The binder covered a largely helical surface of the phage tail assembly chaperone from Ligilactobacillus acidipiscis, where nonpolar side chains lay among threonines and glutamates. All structures and binding outcomes described here were computed, not measured.

Target sequence: MKIKVEQFKKTPFEVKASNKNVTAAYELQLNFAKVSQKMEQEDIDPMDIMQLNLDTTNHVIQFVCDILKLNDKQKDILEDMETQETTELATRISMRLMGMSEAEIASANEDKNGEEESPKK

Starting nanobody: EVQLVESGGGQVETGGSLRLSCQASGSTLRPLLMAWFRQRPGKEREFVATIRSISGKTTYGSSVKGRFTISRDNAKSTVYLQMNSLKPEDTAVYYCYAVFPGFSSWGQGTQVTVSS

Folding the sequences together gives this model.
């Protein structure tokens, strides 16, 4: 599949939906789900939140590097990206590997900005 | 880039009420939780209240429990802080805080001043 990431280059990355890459995508999403479950606990404190964010950021960076097979210049660009951009990028790549189209991902992101905005059906 | 915009601050007399709002925008990700912190004059930033995104469960700092209520409106991507029975000790800059997978963000703060 082709994944365009203009931060790294003008041409799309060629990404194979291999067992390795698809497994990594599910593992990333499972990690997000585990972090969300941890946040639901009564006794979580600010230090736990900081540790979870550090661990997630490291996972997200490694995932992007591995899936896109970034060269050293592209890794430097990734290191200088804002963490929000990096997490959003990793999320999009993982959804593509799990079989979603760019249009389906865009539609899902619109739904997250509020209550269901569907026409009256 | 996520932006957190606080509003509803101002000056109020002791025993009065204020309602703070914080609207989140600029991310394709949903927050895992949202919270309010405050910084009183000459003090470090301290926890006020938090609300979890899925369960809606709330937690409060001991100094505000029973007086403040955190709530949310998911349709507006907004969290609120209802502040009742305000005291001069509640005078602070109030900050909205949101946690996302792998990052967090702070609002710029809104001033609350409680006069005697």
């Amino acid at each position: 599949m082709k994944i365009k990431v203009e931060q790294f280059k003008k041409t799309p990355f060629e990404v194979k939906a291999s067992n390795k890459n698809v497994t990594a995508a599910y593992e990333l999403q499972l990690n997000f789900a585990k972090v969300s479950q941890k946040m639901e606990q009564e006794d979580i404190d600010p230090m736990d939140i900081m540790q979870l964010n550090l661990d997630t950021t490291n996972h997200v960076i490694q995932f992007v590097c591995d899936i896109l097979k970034l060269n050293d210049k592209q890794k430097d660009i990734l290191e200088d990206m804002e963490t929000q951009e990096t997490t959003e990028l990793a999320t999009r790549i993982s959804m593509r590997l799990m079989g979603m189209s760019e249009a389906e991902i865009a539609s899902a992101n619109e739904d997250k900005n509020g209550e269901e905005e569907s026409p009256k059906k | 880039e996520v932006q957190l915009v606080e509003s509803g601050g101002g000056q109020v007399e002791t025993g009065g009420s204020l309602r703070l709002s914080c609207q989140a925008s600029g991310s394709t990700l949903r927050p895992l939780l949202m919270a309010w912190f405050r910084q009183r004059p000459g003090k470090e930033r301290e926890f006020v209240a938090t609300i979890r995104s899925i369960s809606g469960k709330t937690t409060y700092g001991s100094s505000v429990k029973g007086r403040f209520t955190i709530s949310r409106d998911n349709a507006k991507s907004t969290v609120y802080l209802q502040m009742n029975s305000l005291k001069p000790e509640d005078t602070a800059v109030y900050y909205c805080y949101a946690v996302f997978p792998g990052f967090s963000s702070w609002g710029q703060g809104t001033q609350v001043t409680v006069s005697s």

Residues are numbered sequentially along each chain, not by an antibody scheme. Of the nanobody's three binding loops, CDR1 reached from target M39 to Q84 and E88, CDR2 met target E40 and E42, and CDR3 lay against target F32, I49, T57 and T87. Each step mutated the working design, meaning the best design up to that point, and was compared with it.

## Step 1: G26K

In the computational screen, G26K was predicted to weaken binding. The backbone of this CDR1 glycine had hydrogen-bonded to target Q84. The lysine variant could not be placed reliably on the target, leaving the cause unclear, and it was dropped.

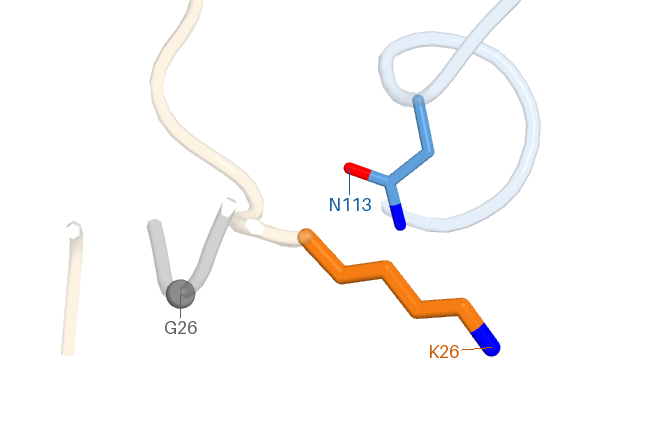
G26K laid onto the earlier pose, with the old residue in gray, the new one in orange and target N113 in blue. These views use one predicted model apiece and draw its polar contacts as dashes; some don't hold up in repeat predictions, and the text doesn't count them.

## Step 2: T28Y and R52I

The T28Y/R52I variant was expected to bind less avidly than the working design. Binder T28 had touched target N109 and made a backbone hydrogen bond to E88, while binder R52 had bonded to the backbone of target M39 and Q41. Isoleucine cannot make such side-chain bonds, but without a dependable pose neither mutation could be singled out.

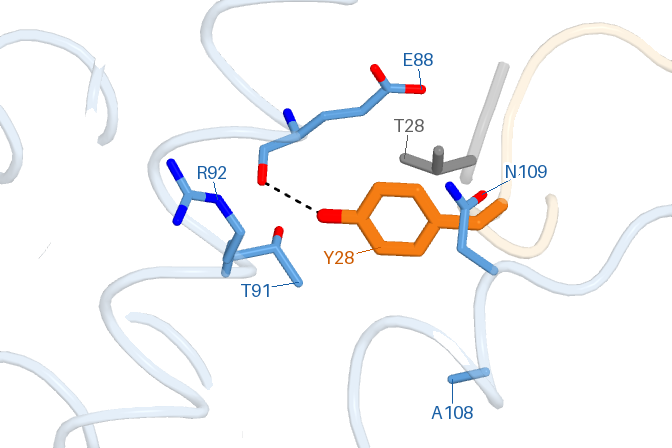
T28Y with target E88, T91, R92, A108 and N109.

## Step 3: I54P and Y97H

As I read the prediction, I54P with Y97H was a loss for binding. The backbone of I54 in CDR2 had bonded to target E40, and Y97 in CDR3 had grazed target I49. Proline lacks a backbone amide hydrogen and may have disrupted that bond, although the new geometry was uncertain.

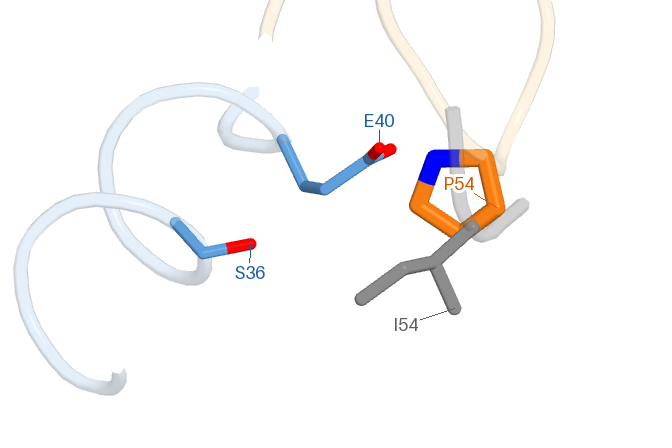
I54P with target S36 and E40.

## Step 4: G26N and G102L

Modeled here were G26N and G102L, which together appeared to impair binding. Both glycines had made backbone hydrogen bonds, G26 to target Q84 and G102, in CDR3, to target T57. No trustworthy pose emerged, but leucine may have been too bulky for a position so near the target helix.

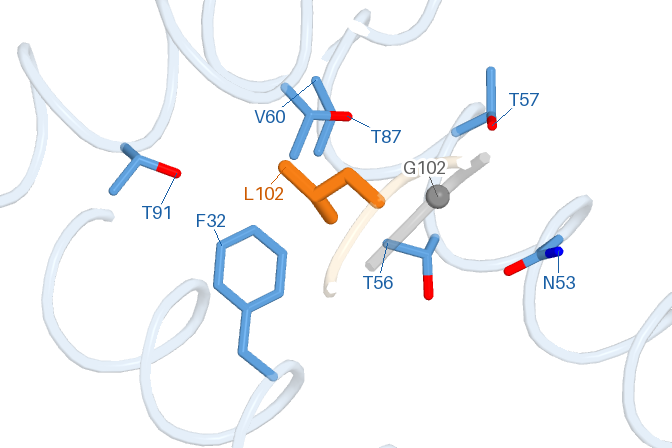
G102L laid onto the earlier pose, among target residues including T56, T57, V60 and T87.

## Step 5: S27R and Y97S

For the mutant S27R/Y97S, predicted binding was diminished. S27 in CDR1 had hydrogen-bonded to target E88, and binder Y97 had lightly touched target I49. Arginine might seem a natural partner for glutamate, but the modeling gave no reliable complex to support that pairing.

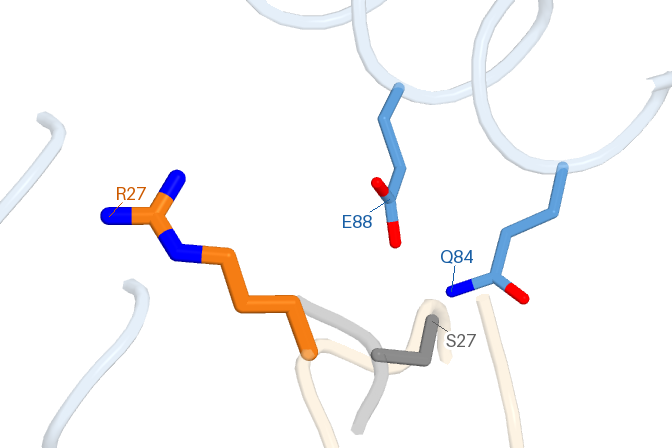
S27R laid onto the earlier pose, beside target Q84 and E88.

## Step 6: V99P and P101V

In the screen, V99P with P101V was predicted to weaken binding. In CDR3, V99 had rested against target I49, while P101 had touched target F32 and made a backbone bond to T87. Moving the proline plausibly reshaped the loop, though its new contacts could not be established.

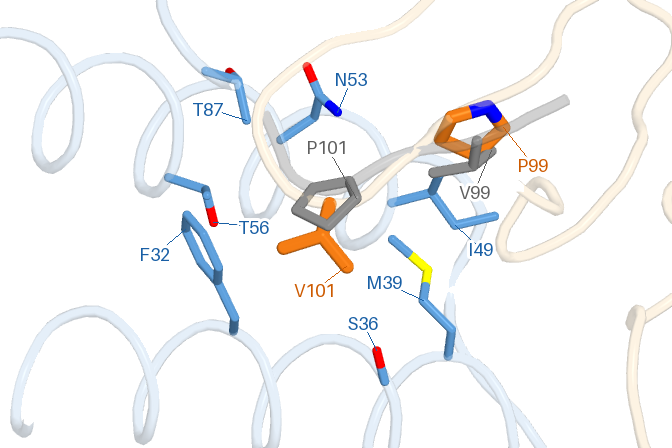
V99P and P101V with target residues including F32, M39, I49 and T87.

## Step 7: G26E and S55Y

The G26E/S55Y variant was expected to bind less tightly than the working design. Binder G26 had bonded to target Q84, and S55 in CDR2 had held target E40 through both backbone and side chain. Tyrosine probably could not reproduce serine's short reach, but the pose was unresolved and either mutation could have been responsible.

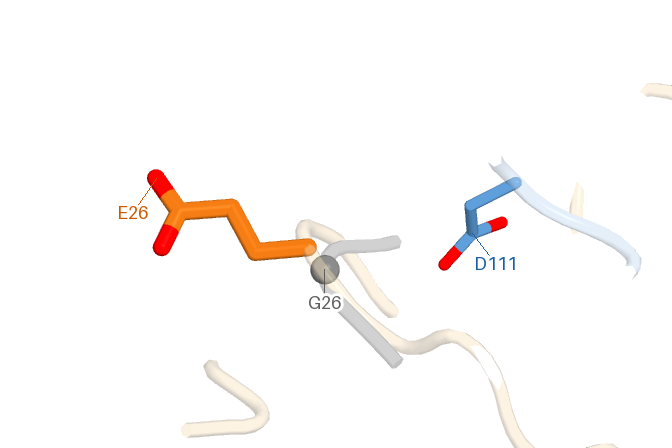
G26E with target D111.

## Step 8: L29I and S104T

I read L29I with S104T as a predicted loss for binding. L29 in CDR1 had nestled against target T87, E88 and T91, and S104 in CDR3 had skimmed target N53. Both replacements branch close to the backbone, which may have hindered the fit, though no firm pose showed this. The starting sequence remained the working design.

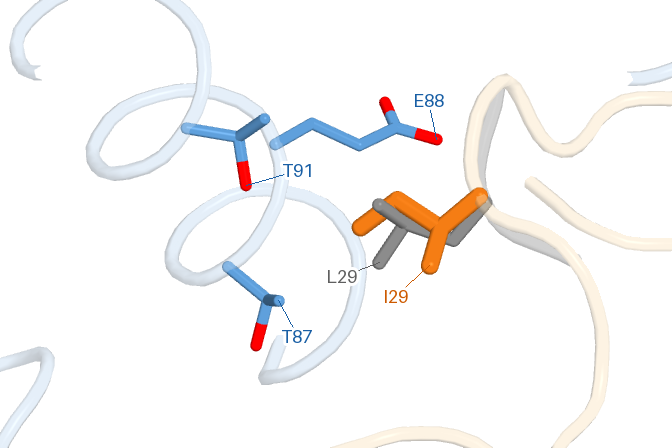
L29I with target T87, E88 and T91.

## Step 9: I54L and G102A

When modeled, I54L with G102A appeared to enhance binding greatly, and both were carried forward. Binder L54 kept the backbone bond to target E40 and added packing against it. Binder A102 kept the bond to target T57, and its methyl group now met T56 and T87, suggesting that it filled a small gap between the threonines.

Elsewhere, binder E1 and F100 gained backbone bonds to target Q84 and N53, respectively, and binder L32 reached target V35. Binder P101 and F103 lost contacts with target T87. This step alone could not divide the credit between the mutations.

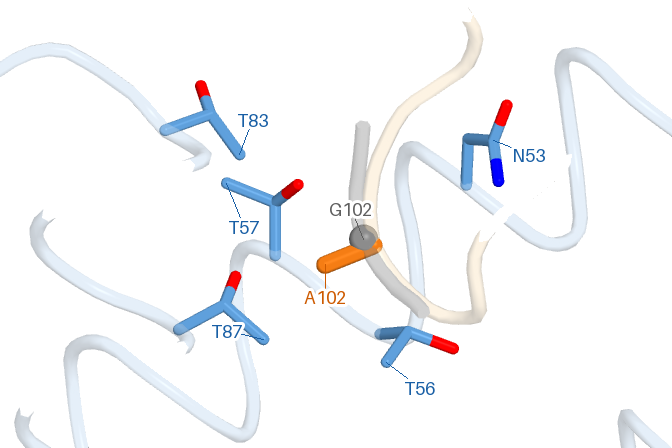
G102A with target N53, T56, T57, T83 and T87.

## Step 10: L33I

For the mutant L33I, predicted binding was sharply diminished. This CDR1 leucine had lain against target M39 and I44, whereas the variant found no convincing placement. Since both side chains are nonpolar and equal in size, shape probably mattered here.

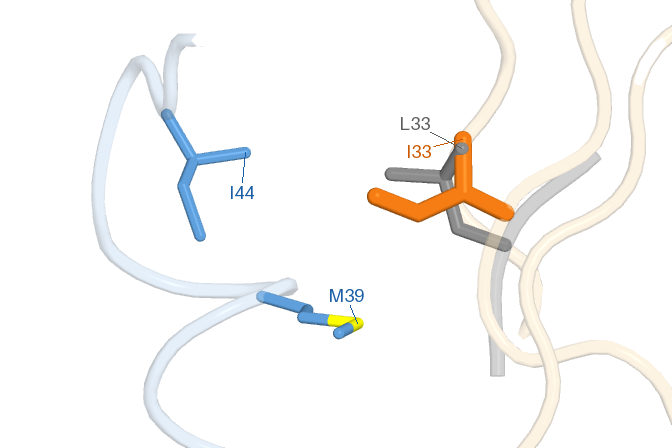
L33I with target M39 and I44.

## Step 11: L54S

In the screen, L54S was predicted to strengthen binding, and it joined the working design. Leucine had packed against target E40 and bonded to it through the backbone, whereas serine made no lasting contact. Binder S55 also lost its backbone bond to E40, while binder T28 gained a hydrogen bond to target E88 and framework W106 met target P46. The local contacts did not explain the gain, although a small polar residue may suit an exposed position.

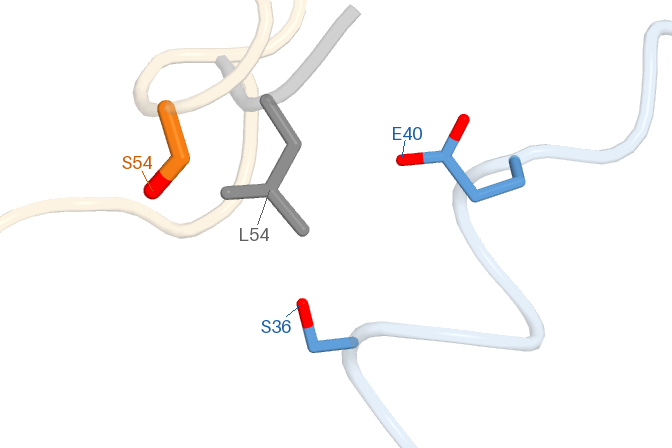
L54S with target S36 and E40.

## Step 12: A102G

The A102G variant was expected to bind far less avidly than the working design. Removing the methyl group that had touched target T56 and T87 left no reliable pose. This reversal isolated the value of alanine, which probably supplied close packing, a less flexible loop, or both. Alanine stayed.

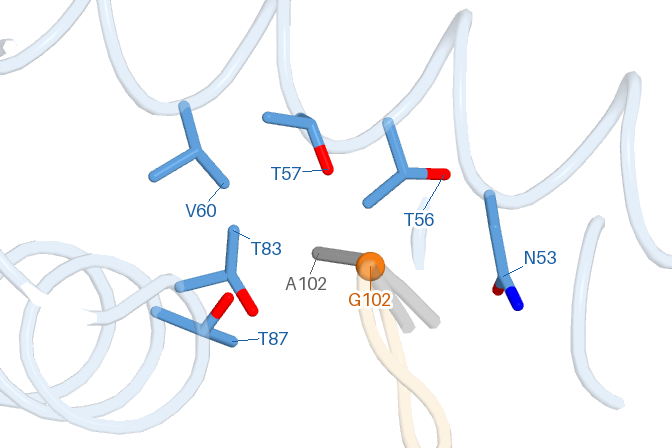
A102G among target residues including T56, T57 and T87.

## Step 13: G26R and F100Y

As I read the prediction, G26R with F100Y was a gain for binding, and both were kept. Binder R26 only brushed target Q84, giving up glycine's backbone bond, while Y100 in CDR3 preserved the backbone bond to target N53. Binder V2 and S27 gained hydrogen bonds to Q84, though S27 lost its packing there, and binder S54 gained a backbone bond to target E40. The benefit may thus have been indirect, and it could not be assigned to either mutation.

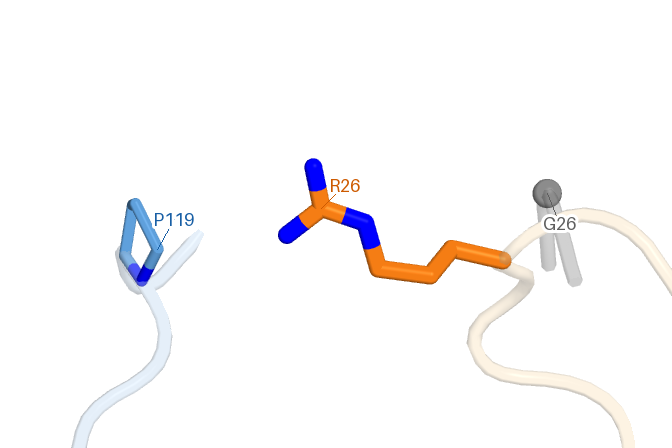
G26R with target P119.

## Step 14: V99L

Modeled in this case was V99L, which appeared to impair binding severely. Binder V99 had fitted against target M39 and I49. The longer leucine may have crowded this nonpolar patch, but its position could not be determined.

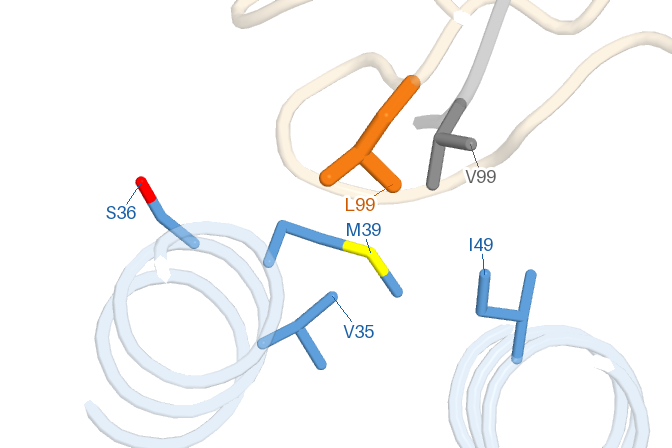
V99L with target V35, S36, M39 and I49.

## Step 15: S27L and A102V

For the mutant S27L/A102V, predicted binding was greatly diminished. Leucine removed the hydroxyl through which binder S27 had bonded to target Q84 and E88, and valine added bulk where alanine had met target T56 and T87. Either could have done the damage, and no credible pose distinguished them.

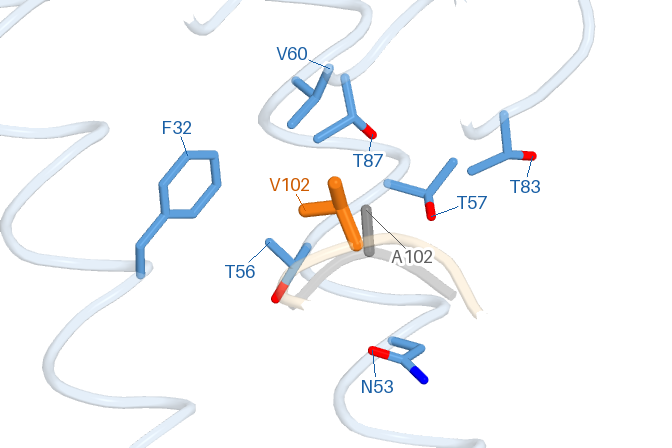
A102V among target residues including T56, T57, V60 and T87.

## Step 16: S54I and Y100F

In the screen, S54I with Y100F was predicted to weaken binding, so neither was kept. Binder I54 retained serine's packing and backbone bond with target E40, and binder F100 still bonded to target N53. Binder E1 and R26 even gained backbone bonds to target Q84, so the contacts did not account for the loss.

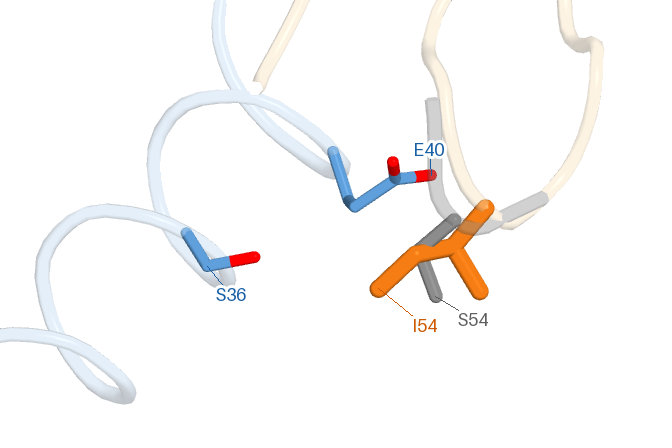
S54I with target S36 and E40.

## What the predictions favored

The best design came from step 13. It differed from the start by G26R, I54S, F100Y and G102A, and was predicted to bind far better.

Final nanobody: EVQLVESGGGQVETGGSLRLSCQASRSTLRPLLMAWFRQRPGKEREFVATIRSSSGKTTYGSSVKGRFTISRDNAKSTVYLQMNSLKPEDTAVYYCYAVYPAFSSWGQGTQVTVSS

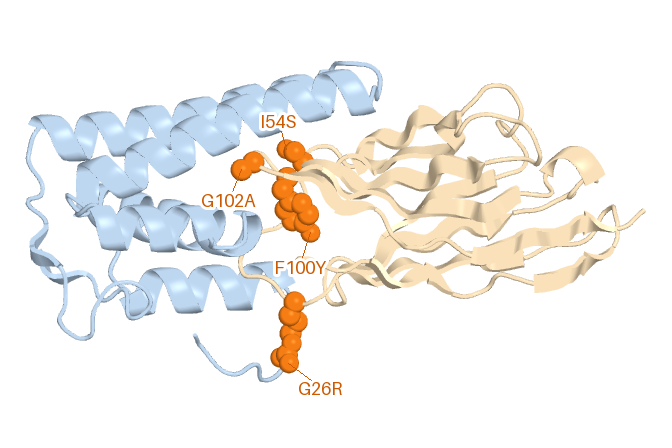
The final complex, with the target in pale blue, the binder in pale orange and the side chains that differ from the start as orange spheres.

The predictions favored closely fitting nonpolar side chains on the binder: alanine at 102 against target T56 and T87, valine at 99 against target M39 and I49, and leucine at 33 against target M39 and I44. Binder L29, L32, P101 and F103 extended that packing. Around it, the favored design kept hydrogen-bonding groups, with binder S27 facing target Q84 and E88, and binder R52 and S55 engaging the stretch around target E40. Serine was preferred to leucine at binder position 54, while R26 and Y100 were supported only as a pair.

The clearest changes to avoid were glycine at 102, isoleucine at 33 and leucine at 99, followed by lysine at 26. Larger residues at 102 and new prolines in the loops also fared poorly, though only in double mutants. On this surface, adding, removing or moving a single methyl group could decide the predicted outcome.